Interviewer: The target is the bacterial RNA polymerase sigma-24 subunit, ECF subfamily.

Target sequence: MTDDPQQLFLDAYDQYSDAIFRYLYFRTYDSELARELMQETFMKTWNLMSRDQSITHLKAFLYKVAHNTMLTHLRKKKTLSLDKLMEKGFSPSVDYEQEYQSNIAAEGLLSHVHQLPQKYQDIIKMRYMDQLSLKEMSTILALSENVLSVRLHRALKKLKLTFPL

Starting binder: MSEKDKKKLKEIEKRLNEALKDGKSADEIIMKALSLFMKYPLSPEARKEAIEIVKDVLKKARQ

Predicted starting complex, target first:
């Protein structure tokens, strides 16, 4: 703890805001929503940092807050889904592919990942798209590294069964 | 840095200095900065400058 929480927080925003946005975007596919969730993530993180200086692994903590913030929003969306059907349509942005140099194989792989149950999608995306370690994923998901390792293995096996050779 | 980013930085600095003048706390200044970053998305280059602006405002707020 060489710096006060203000400087640590602002440096973390500079370092991780784009990564947090990508994390949220590739789970919502709505750039406006991903930006709102990213802002909420950092607002919540500041509130906790200003009160609690025991945060030792800020990267994993940020992803944990982002993940939980997203889940809370998605639960509210399900509750409000009938009301949302009455709102006018919104065309999502398609800029997300600029962060991946996609080719046919890469586009096919992501579409196969999206056919898996959500828990397997999350594991694959966290490990290979977000480049999170099993330890970091353990913090985010509150699951042991052993459980995550087994689940990742199962996810890859299922992906191979659905991915064209 | 683009002219669009320069305009956004100018507006962000203006709004943060207004918050400082109004006697806002460090918490309020940080929350305002986050709101402004949402409203005025910046390139990585401009974001680094915006972060320095926030740090300077917070330093003045302590004095």
């Amino acid at each position: 703890m060489t710096d006060d929480p203000q400087q640590l927080f602002l440096d973390a925003y500079d370092q991780y805001s784009d990564a947090i946005f990508r994390y949220l975007y590739f789970r919502t596919y709505d750039s406006e929503l991903a930006r709102e969730l990213m802002q909420e993530t950092f607002m919540k993180t500041w509130n906790l940092m200003s009160r609690d200086q025991s945060i030792t692994h800020l990267k994993a903590f940020l992803y944990k807050v982002a993940h939980n913030t997203m889940l809370t929003h998605l639960r509210k969306k399900k509750t409000l889904s009938l009301d949302k059907l009455m709102e006018k349509g919104f065309s999502p942005s398609v800029d997300y592919e600029q962060e991946y140099q996609s080719n046919i194989a890469a586009e096919g792989l992501l579409s196969h990942v999206h056919q898996l149950p959500q828990k397997y999608q999350d594991i694959i995306k966290m490990r290979y798209m977000d480049q999170l370690s099993l330890k970091e994923m353990s913090t985010i998901l509150a699951l042991s590294e052993n459980v995550l390792s087994v689940r990742l293995h199962r996810a890859l096996k299922k992906l191979k069964l659905t991915f064209p050779l | 840095m683009s002219e669009k980013d320069k305009k956004k930085l100018k507006e962000i600095e203006k709004r943060l200095n207004e918050a400082l003048k109004d006697g806002k706390s460090a918490d309020e200044i940080i929350m305002k900065a986050l709101s402004l970053f949402m409203k005025y998305p910046l390139s990585p280059e401009a974001r680094k400058e915006a972060i320095e602006i926030v740090k300077d405002v917070l330093k003045k707020a302590r004095q």

Designer: Every structure and binding effect discussed here is predicted by computation, not measured.

Interviewer: What happens with I51M? The binder's Ile51, in helix 3, rests against the target's Leu10.

Designer: It scores far below the starting design, which remains the incumbent. No reliable bound arrangement emerges, so I can only suggest that flexible methionine fits less well than compact, branched isoleucine.

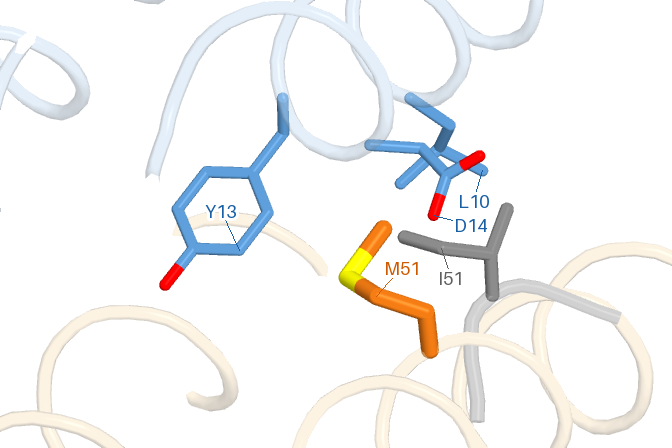
I51M near the target's Leu10, Tyr13 and Asp14; close-ups show old side chains in gray, new ones in orange and target residues in blue. Each close-up shows one of several predicted models, with close polar atoms joined by dashes; the text goes by what most predictions agree on, which may be fewer bonds.

Interviewer: And D27K, in helix 2, where aspartate hydrogen-bonds to the target's Trp46?

Designer: That ranks higher and becomes the incumbent. Lys27 makes a backbone hydrogen bond with Trp46 and lies against both it and the target's Ser50, while the binder's Ala26 gains contact with the target's Gln6. Lysine's long hydrocarbon stem may cover this surface better.

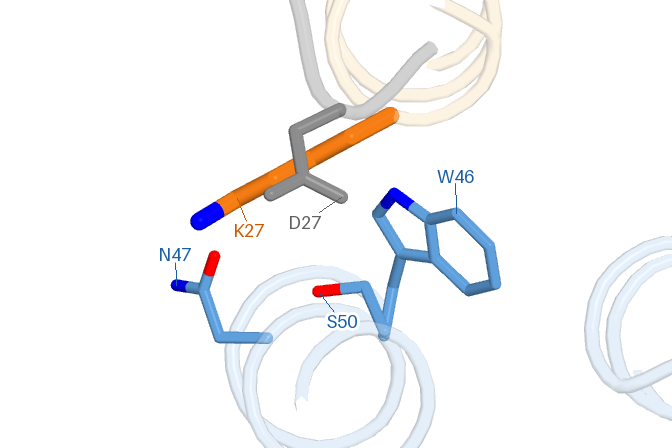
D27K beside the target's Trp46, Asn47 and Ser50.

Interviewer: What about M38H with V54T? Met38, in helix 2, contacts the target's Arg35, Glu36 and Gln39, with a backbone hydrogen bond to Arg35. Val54, in helix 3, touches the target's Leu10.

Designer: The pair is expected to enhance affinity, and both carry forward alongside Lys27. His38 and Thr54 keep the same partners, so the contacts don't explain the gain, and I can't credit either alone.

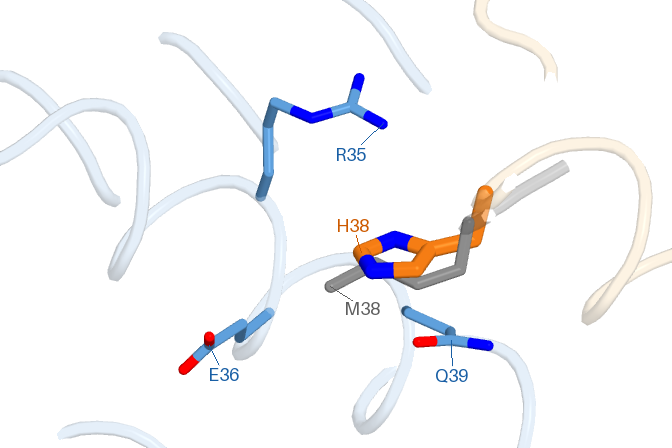
M38H with the target's Arg35, Glu36 and Gln39.

Interviewer: Suppose K27D and H38M restore the original residues. Lys27 currently meets the target's Trp46 and Ser50, and His38 its Arg35, Glu36 and Gln39.

Designer: The variant ranks far lower. Asp27 still bonds to Trp46 but leaves Ser50, Met38 lacks the backbone bond to Arg35, and the binder's Arg47 loses a hydrogen bond to the target's Ser17. Thr54 alone apparently cannot sustain the improvement.

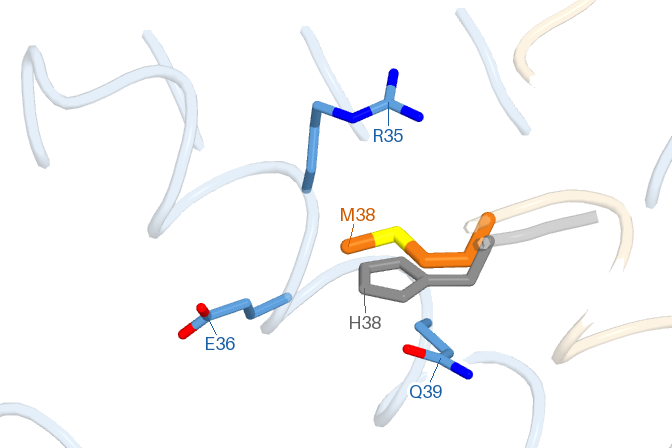
H38M next to the target's Arg35, Glu36 and Gln39.

Interviewer: How does I51F fare, replacing the isoleucine against the target's Leu10?

Designer: It is predicted to be very harmful, and the complex can't be modelled with confidence. As with methionine, the shape may be unsuitable even though the side chain stays hydrophobic.

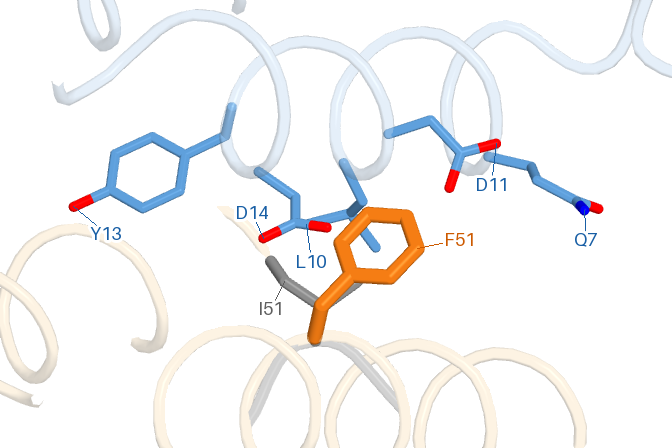
I51F overlaid on the earlier design's pose, near the target's Gln7, Leu10, Asp11, Tyr13 and Asp14.

Interviewer: Take P44L with R47N, both in helix 3. Pro44 grazes the target's Asp18. Arg47 lies against its Tyr13, forms salt bridges with Asp14 and Asp18, and hydrogen-bonds to Ser17 and the Asp14 backbone.

Designer: Together they are expected to reduce affinity sharply. Leu44 settles against Asp18, but Asn47 only brushes Tyr13 and Ser17. The binder's Lys27 and Ile51 gain contacts, while its Leu58 leaves the target's Gln6. Losing arginine's reach and charge at an acidic patch is a plausible cause, though Leu44 may contribute.

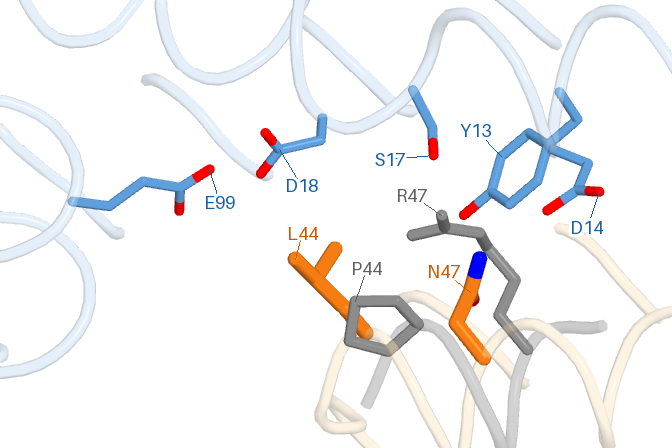
R47N and P44L with the target's Tyr13, Asp14, Ser17, Asp18 and Glu99.

Interviewer: What does R62Y do? Near the end of helix 3, Arg62 forms a salt bridge with the target's Asp4 and a hydrogen bond with its Gln6.

Designer: It scores far below the incumbent. Tyr62 keeps the Gln6 bond without the salt bridge, and the binder's Lys27 slips off the target's Ser50. Those changes needn't be the cause; the bulky ring may simply sit badly here.

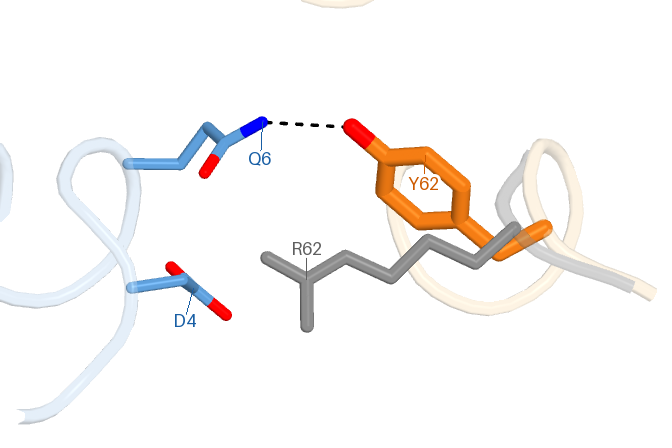
R62Y beside the target's Asp4 and Gln6.

Interviewer: And I30F combined with R62Y? Ile30, in helix 2, nestles against the target's Gln6, Phe9, Leu10 and Trp46, while Arg62 engages its Asp4 and Gln6.

Designer: This also ranks far lower, now without a trustworthy placement on the target. Phenylalanine might crowd the hydrophobic patch, but R62Y is already predicted to be harmful alone, so I can't assign the drop to Phe30.

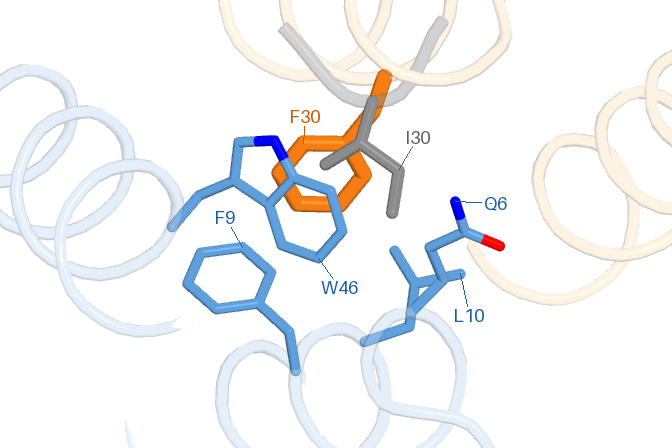
I30F among the target's Gln6, Phe9, Leu10 and Trp46.

Interviewer: In L34I, the old leucine in helix 2 contacts the target's Phe9, Tyr13, Phe42 and Met43. What is the result?

Designer: A large reduction in affinity is expected. Ile34 keeps Phe9 and Met43 but loses Tyr13 and Phe42. The two side chains have the same atoms, but isoleucine branches nearer the backbone, which probably stops it filling this aromatic pocket.

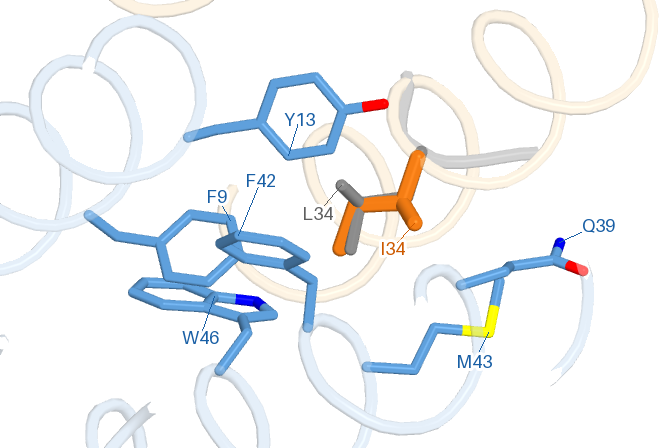
L34I with the target's Phe9, Tyr13, Gln39, Phe42, Met43 and Trp46.

Interviewer: What about K48R, where the helix 3 lysine makes a salt bridge with the target's Asp14?

Designer: It is predicted to be harmless but no improvement, so Lys48 stays. Arg48 makes only glancing contact with Asp14, suggesting this particular bridge matters little.

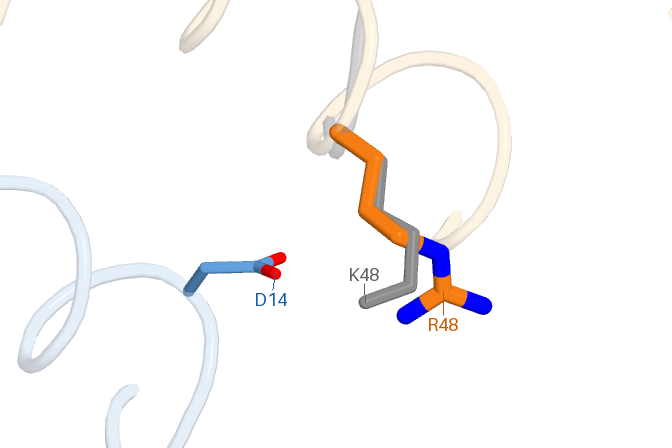
K48R near the target's Asp14.

Interviewer: Consider K27Q with P41Y. Lys27 has its backbone bond with the target's Trp46 and touches its Ser50; Pro41, in a binder loop, skims the target's Arg35.

Designer: The variant scores below the incumbent. Gln27 keeps the Trp46 bond, leans on that residue and hydrogen-bonds to the target's Asn47, but leaves Ser50. Tyr41 lies against Arg35, and the binder's Ile51 reaches the target's Asp14. The added contacts don't explain the decline. Losing lysine's reach or proline's rigidity could, but I can't separate them.

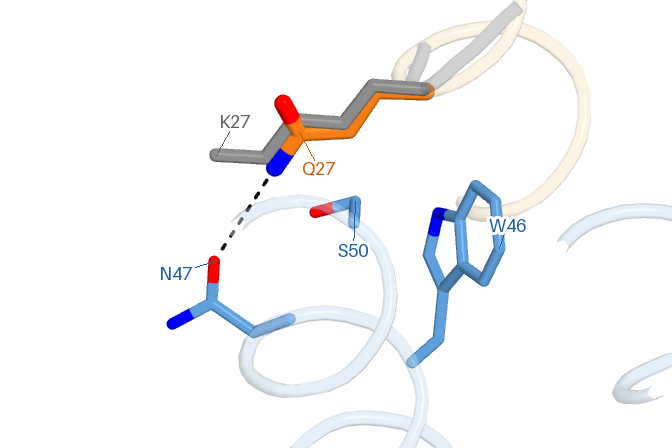
K27Q beside the target's Trp46, Asn47 and Ser50.

Interviewer: How about R62Q, replacing the arginine that bonds to the target's Asp4 and Gln6?

Designer: It ranks about level, and the incumbent stands. Gln62 has no salt bridge and hardly reaches Gln6. Arginine's bonds therefore seem dispensable, which points toward the ring as tyrosine's problem.

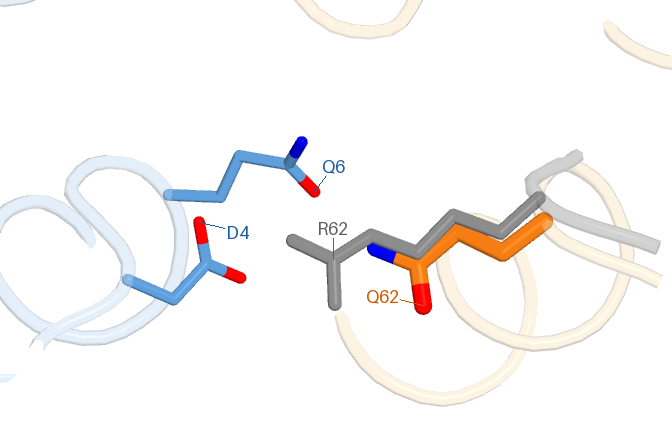
R62Q with the target's Asp4 and Gln6.

Interviewer: And I30Q, at the isoleucine that meets the target's Gln6, Phe9, Leu10 and Trp46?

Designer: That is predicted to be severely harmful, with no dependable model of the complex. Burying a polar amide among these mostly hydrophobic neighbors is probably costly, and its shape differs too.

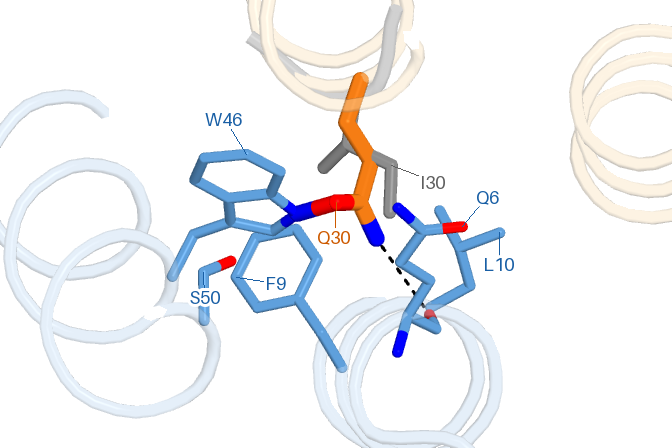
I30Q near the target's Gln6, Phe9, Leu10, Trp46 and Ser50.

Interviewer: What comes of H38D? The histidine sits against the target's Arg35, Glu36 and Gln39, with a backbone bond to Arg35.

Designer: It ranks much lower. Asp38 only grazes Arg35 and Gln39. The binder also loses the bonds from its Lys27 to the target's Trp46 and from its Arg47 to the target's Ser17. Aspartate may be too short to cover the site, and Glu36 may repel it despite the nearby arginine.

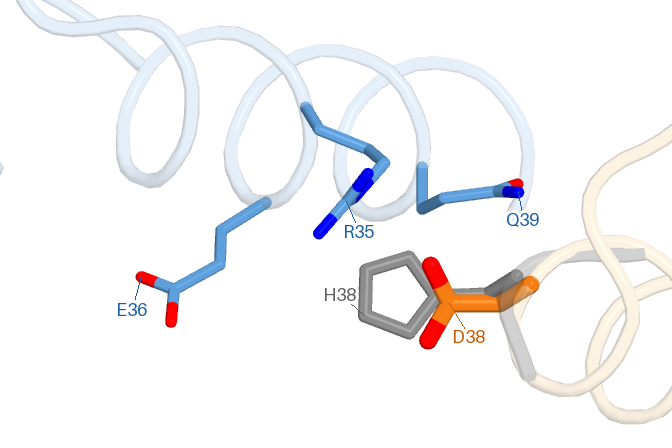
H38D facing the target's Arg35, Glu36 and Gln39.

Interviewer: Where does L34K land, given leucine's contacts with the target's Phe9, Tyr13, Phe42 and Met43?

Designer: It scores far below the incumbent, and the binder finds no convincing position. Lysine would presumably bury a charge in a pocket where even isoleucine fits poorly.

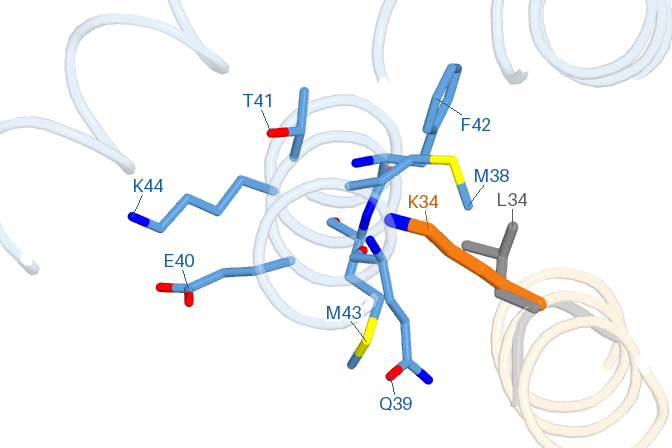
L34K overlaid on the earlier design's pose, with the target's Met38, Gln39, Glu40, Thr41, Phe42, Met43 and Lys44.

Interviewer: What of R62S, again at the arginine paired with the target's Asp4 and Gln6?

Designer: Affinity is expected to stay about the same, and Arg62 is retained. Ser62 makes no lasting contact with the target, further evidence that this position supplies little of the predicted binding.

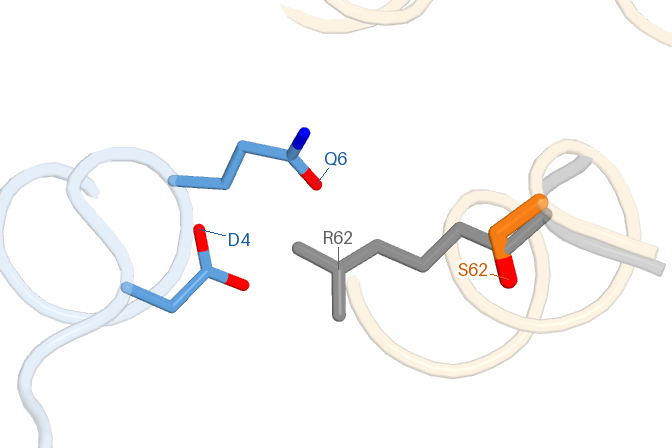
R62S near the target's Asp4 and Gln6.

Interviewer: How do I30L and P41S do together? Ile30 touches the target's Gln6, Phe9, Leu10 and Trp46, and Pro41 just brushes its Arg35.

Designer: They rank far lower, and the bound arrangement is uncertain. Leucine's different branching may spoil the fit, or serine may loosen the loop. This variant can't distinguish the two.

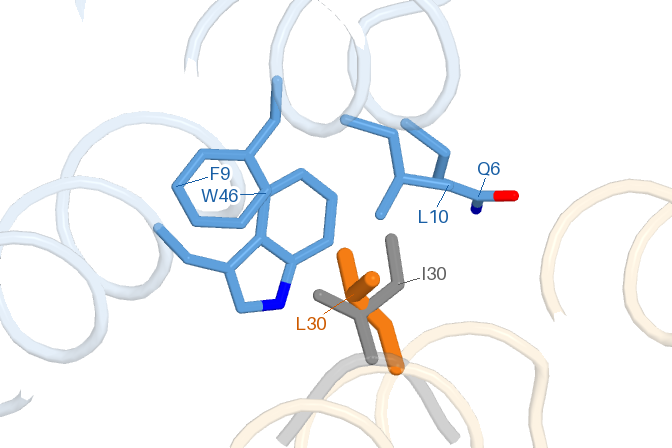
I30L among the target's Gln6, Phe9, Leu10 and Trp46.

Interviewer: And R62K, where arginine bridges to the target's Asp4 and hydrogen-bonds to its Gln6?

Designer: The replacement is predicted to be harmless, without displacing the incumbent. Lys62 keeps the salt bridge and drops the Gln6 bond. Since glutamine and serine do about as well, the charge seems optional.

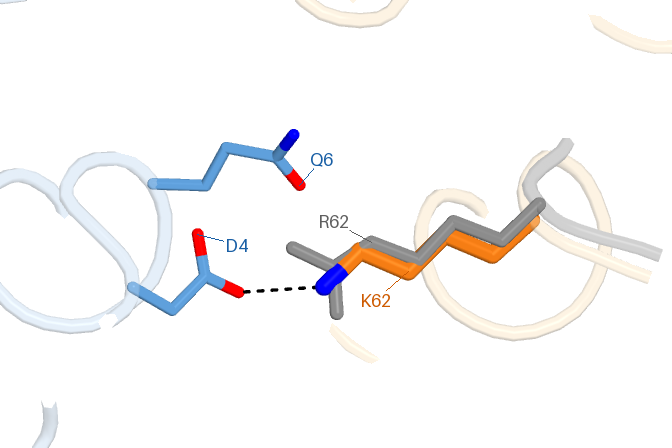
R62K beside the target's Asp4 and Gln6.

Interviewer: What happens with I30H, replacing the isoleucine against the target's Gln6, Phe9, Leu10 and Trp46?

Designer: It is expected to reduce affinity greatly, and no credible complex is predicted. A flat, polar ring probably matches this patch poorly in both shape and chemistry.

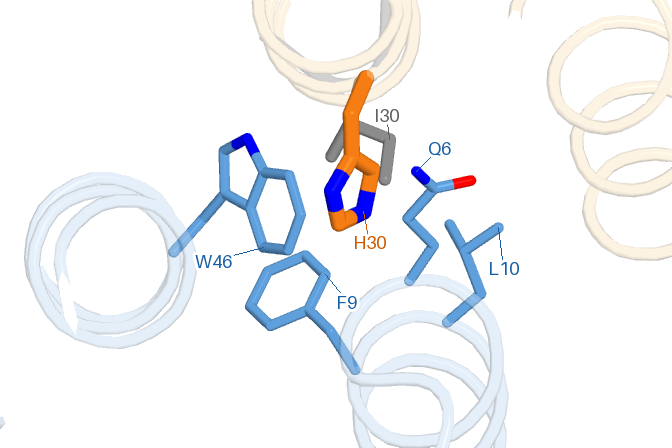
I30H overlaid on the earlier design's pose, with the target's Gln6, Phe9, Leu10 and Trp46.

Interviewer: Which design comes out best overall?

Designer: The one carrying D27K, M38H and V54T. It ranks far higher than the start, and its interface is predicted with confidence.

Final binder: MSEKDKKKLKEIEKRLNEALKDGKSAKEIIMKALSLFHKYPLSPEARKEAIEITKDVLKKARQ

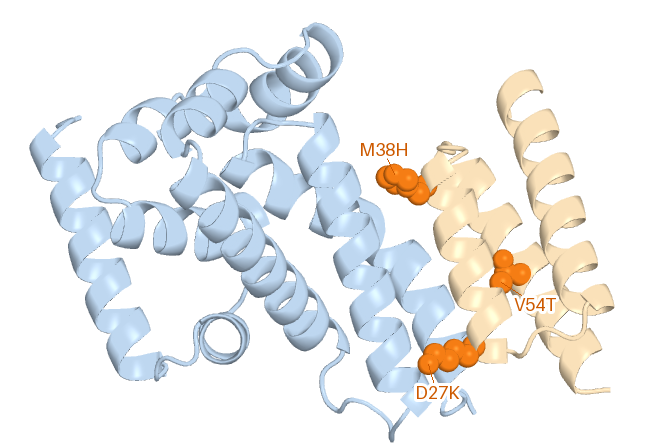
The final complex, with the target pale blue, the binder pale orange and side chains that differ from the start as orange spheres.

Interviewer: So what does this target want from a binder?

Designer: The predictions favor a closely fitted hydrophobic center: the binder's Ile30 against the target's Phe9, Leu10 and Trp46, its Leu34 in the pocket around Phe9, Tyr13, Phe42 and Met43, and its Ile51 on Leu10. Every variant altering these ranks far lower, so hydrophobicity alone seems insufficient. The binder's Met31, Phe37, Lys55 and Leu58 also make contact but are untested.

Around that center, they favor a long lysine at binder position 27 by the target's Trp46 and Ser50, and histidine at 38 by its Arg35, Glu36 and Gln39, a gain seen only together with the binder's Thr54. Arginine at binder position 47 appears to suit the target's Asp14 and Asp18, though that evidence comes from a paired replacement. Binder position 48 accepts lysine or arginine, and 62 accepts arginine, lysine, glutamine or serine.

The predictions argue against polar or reshaped side chains in the binder's hydrophobic center, aspartate at 27 or 38, and tyrosine at 62.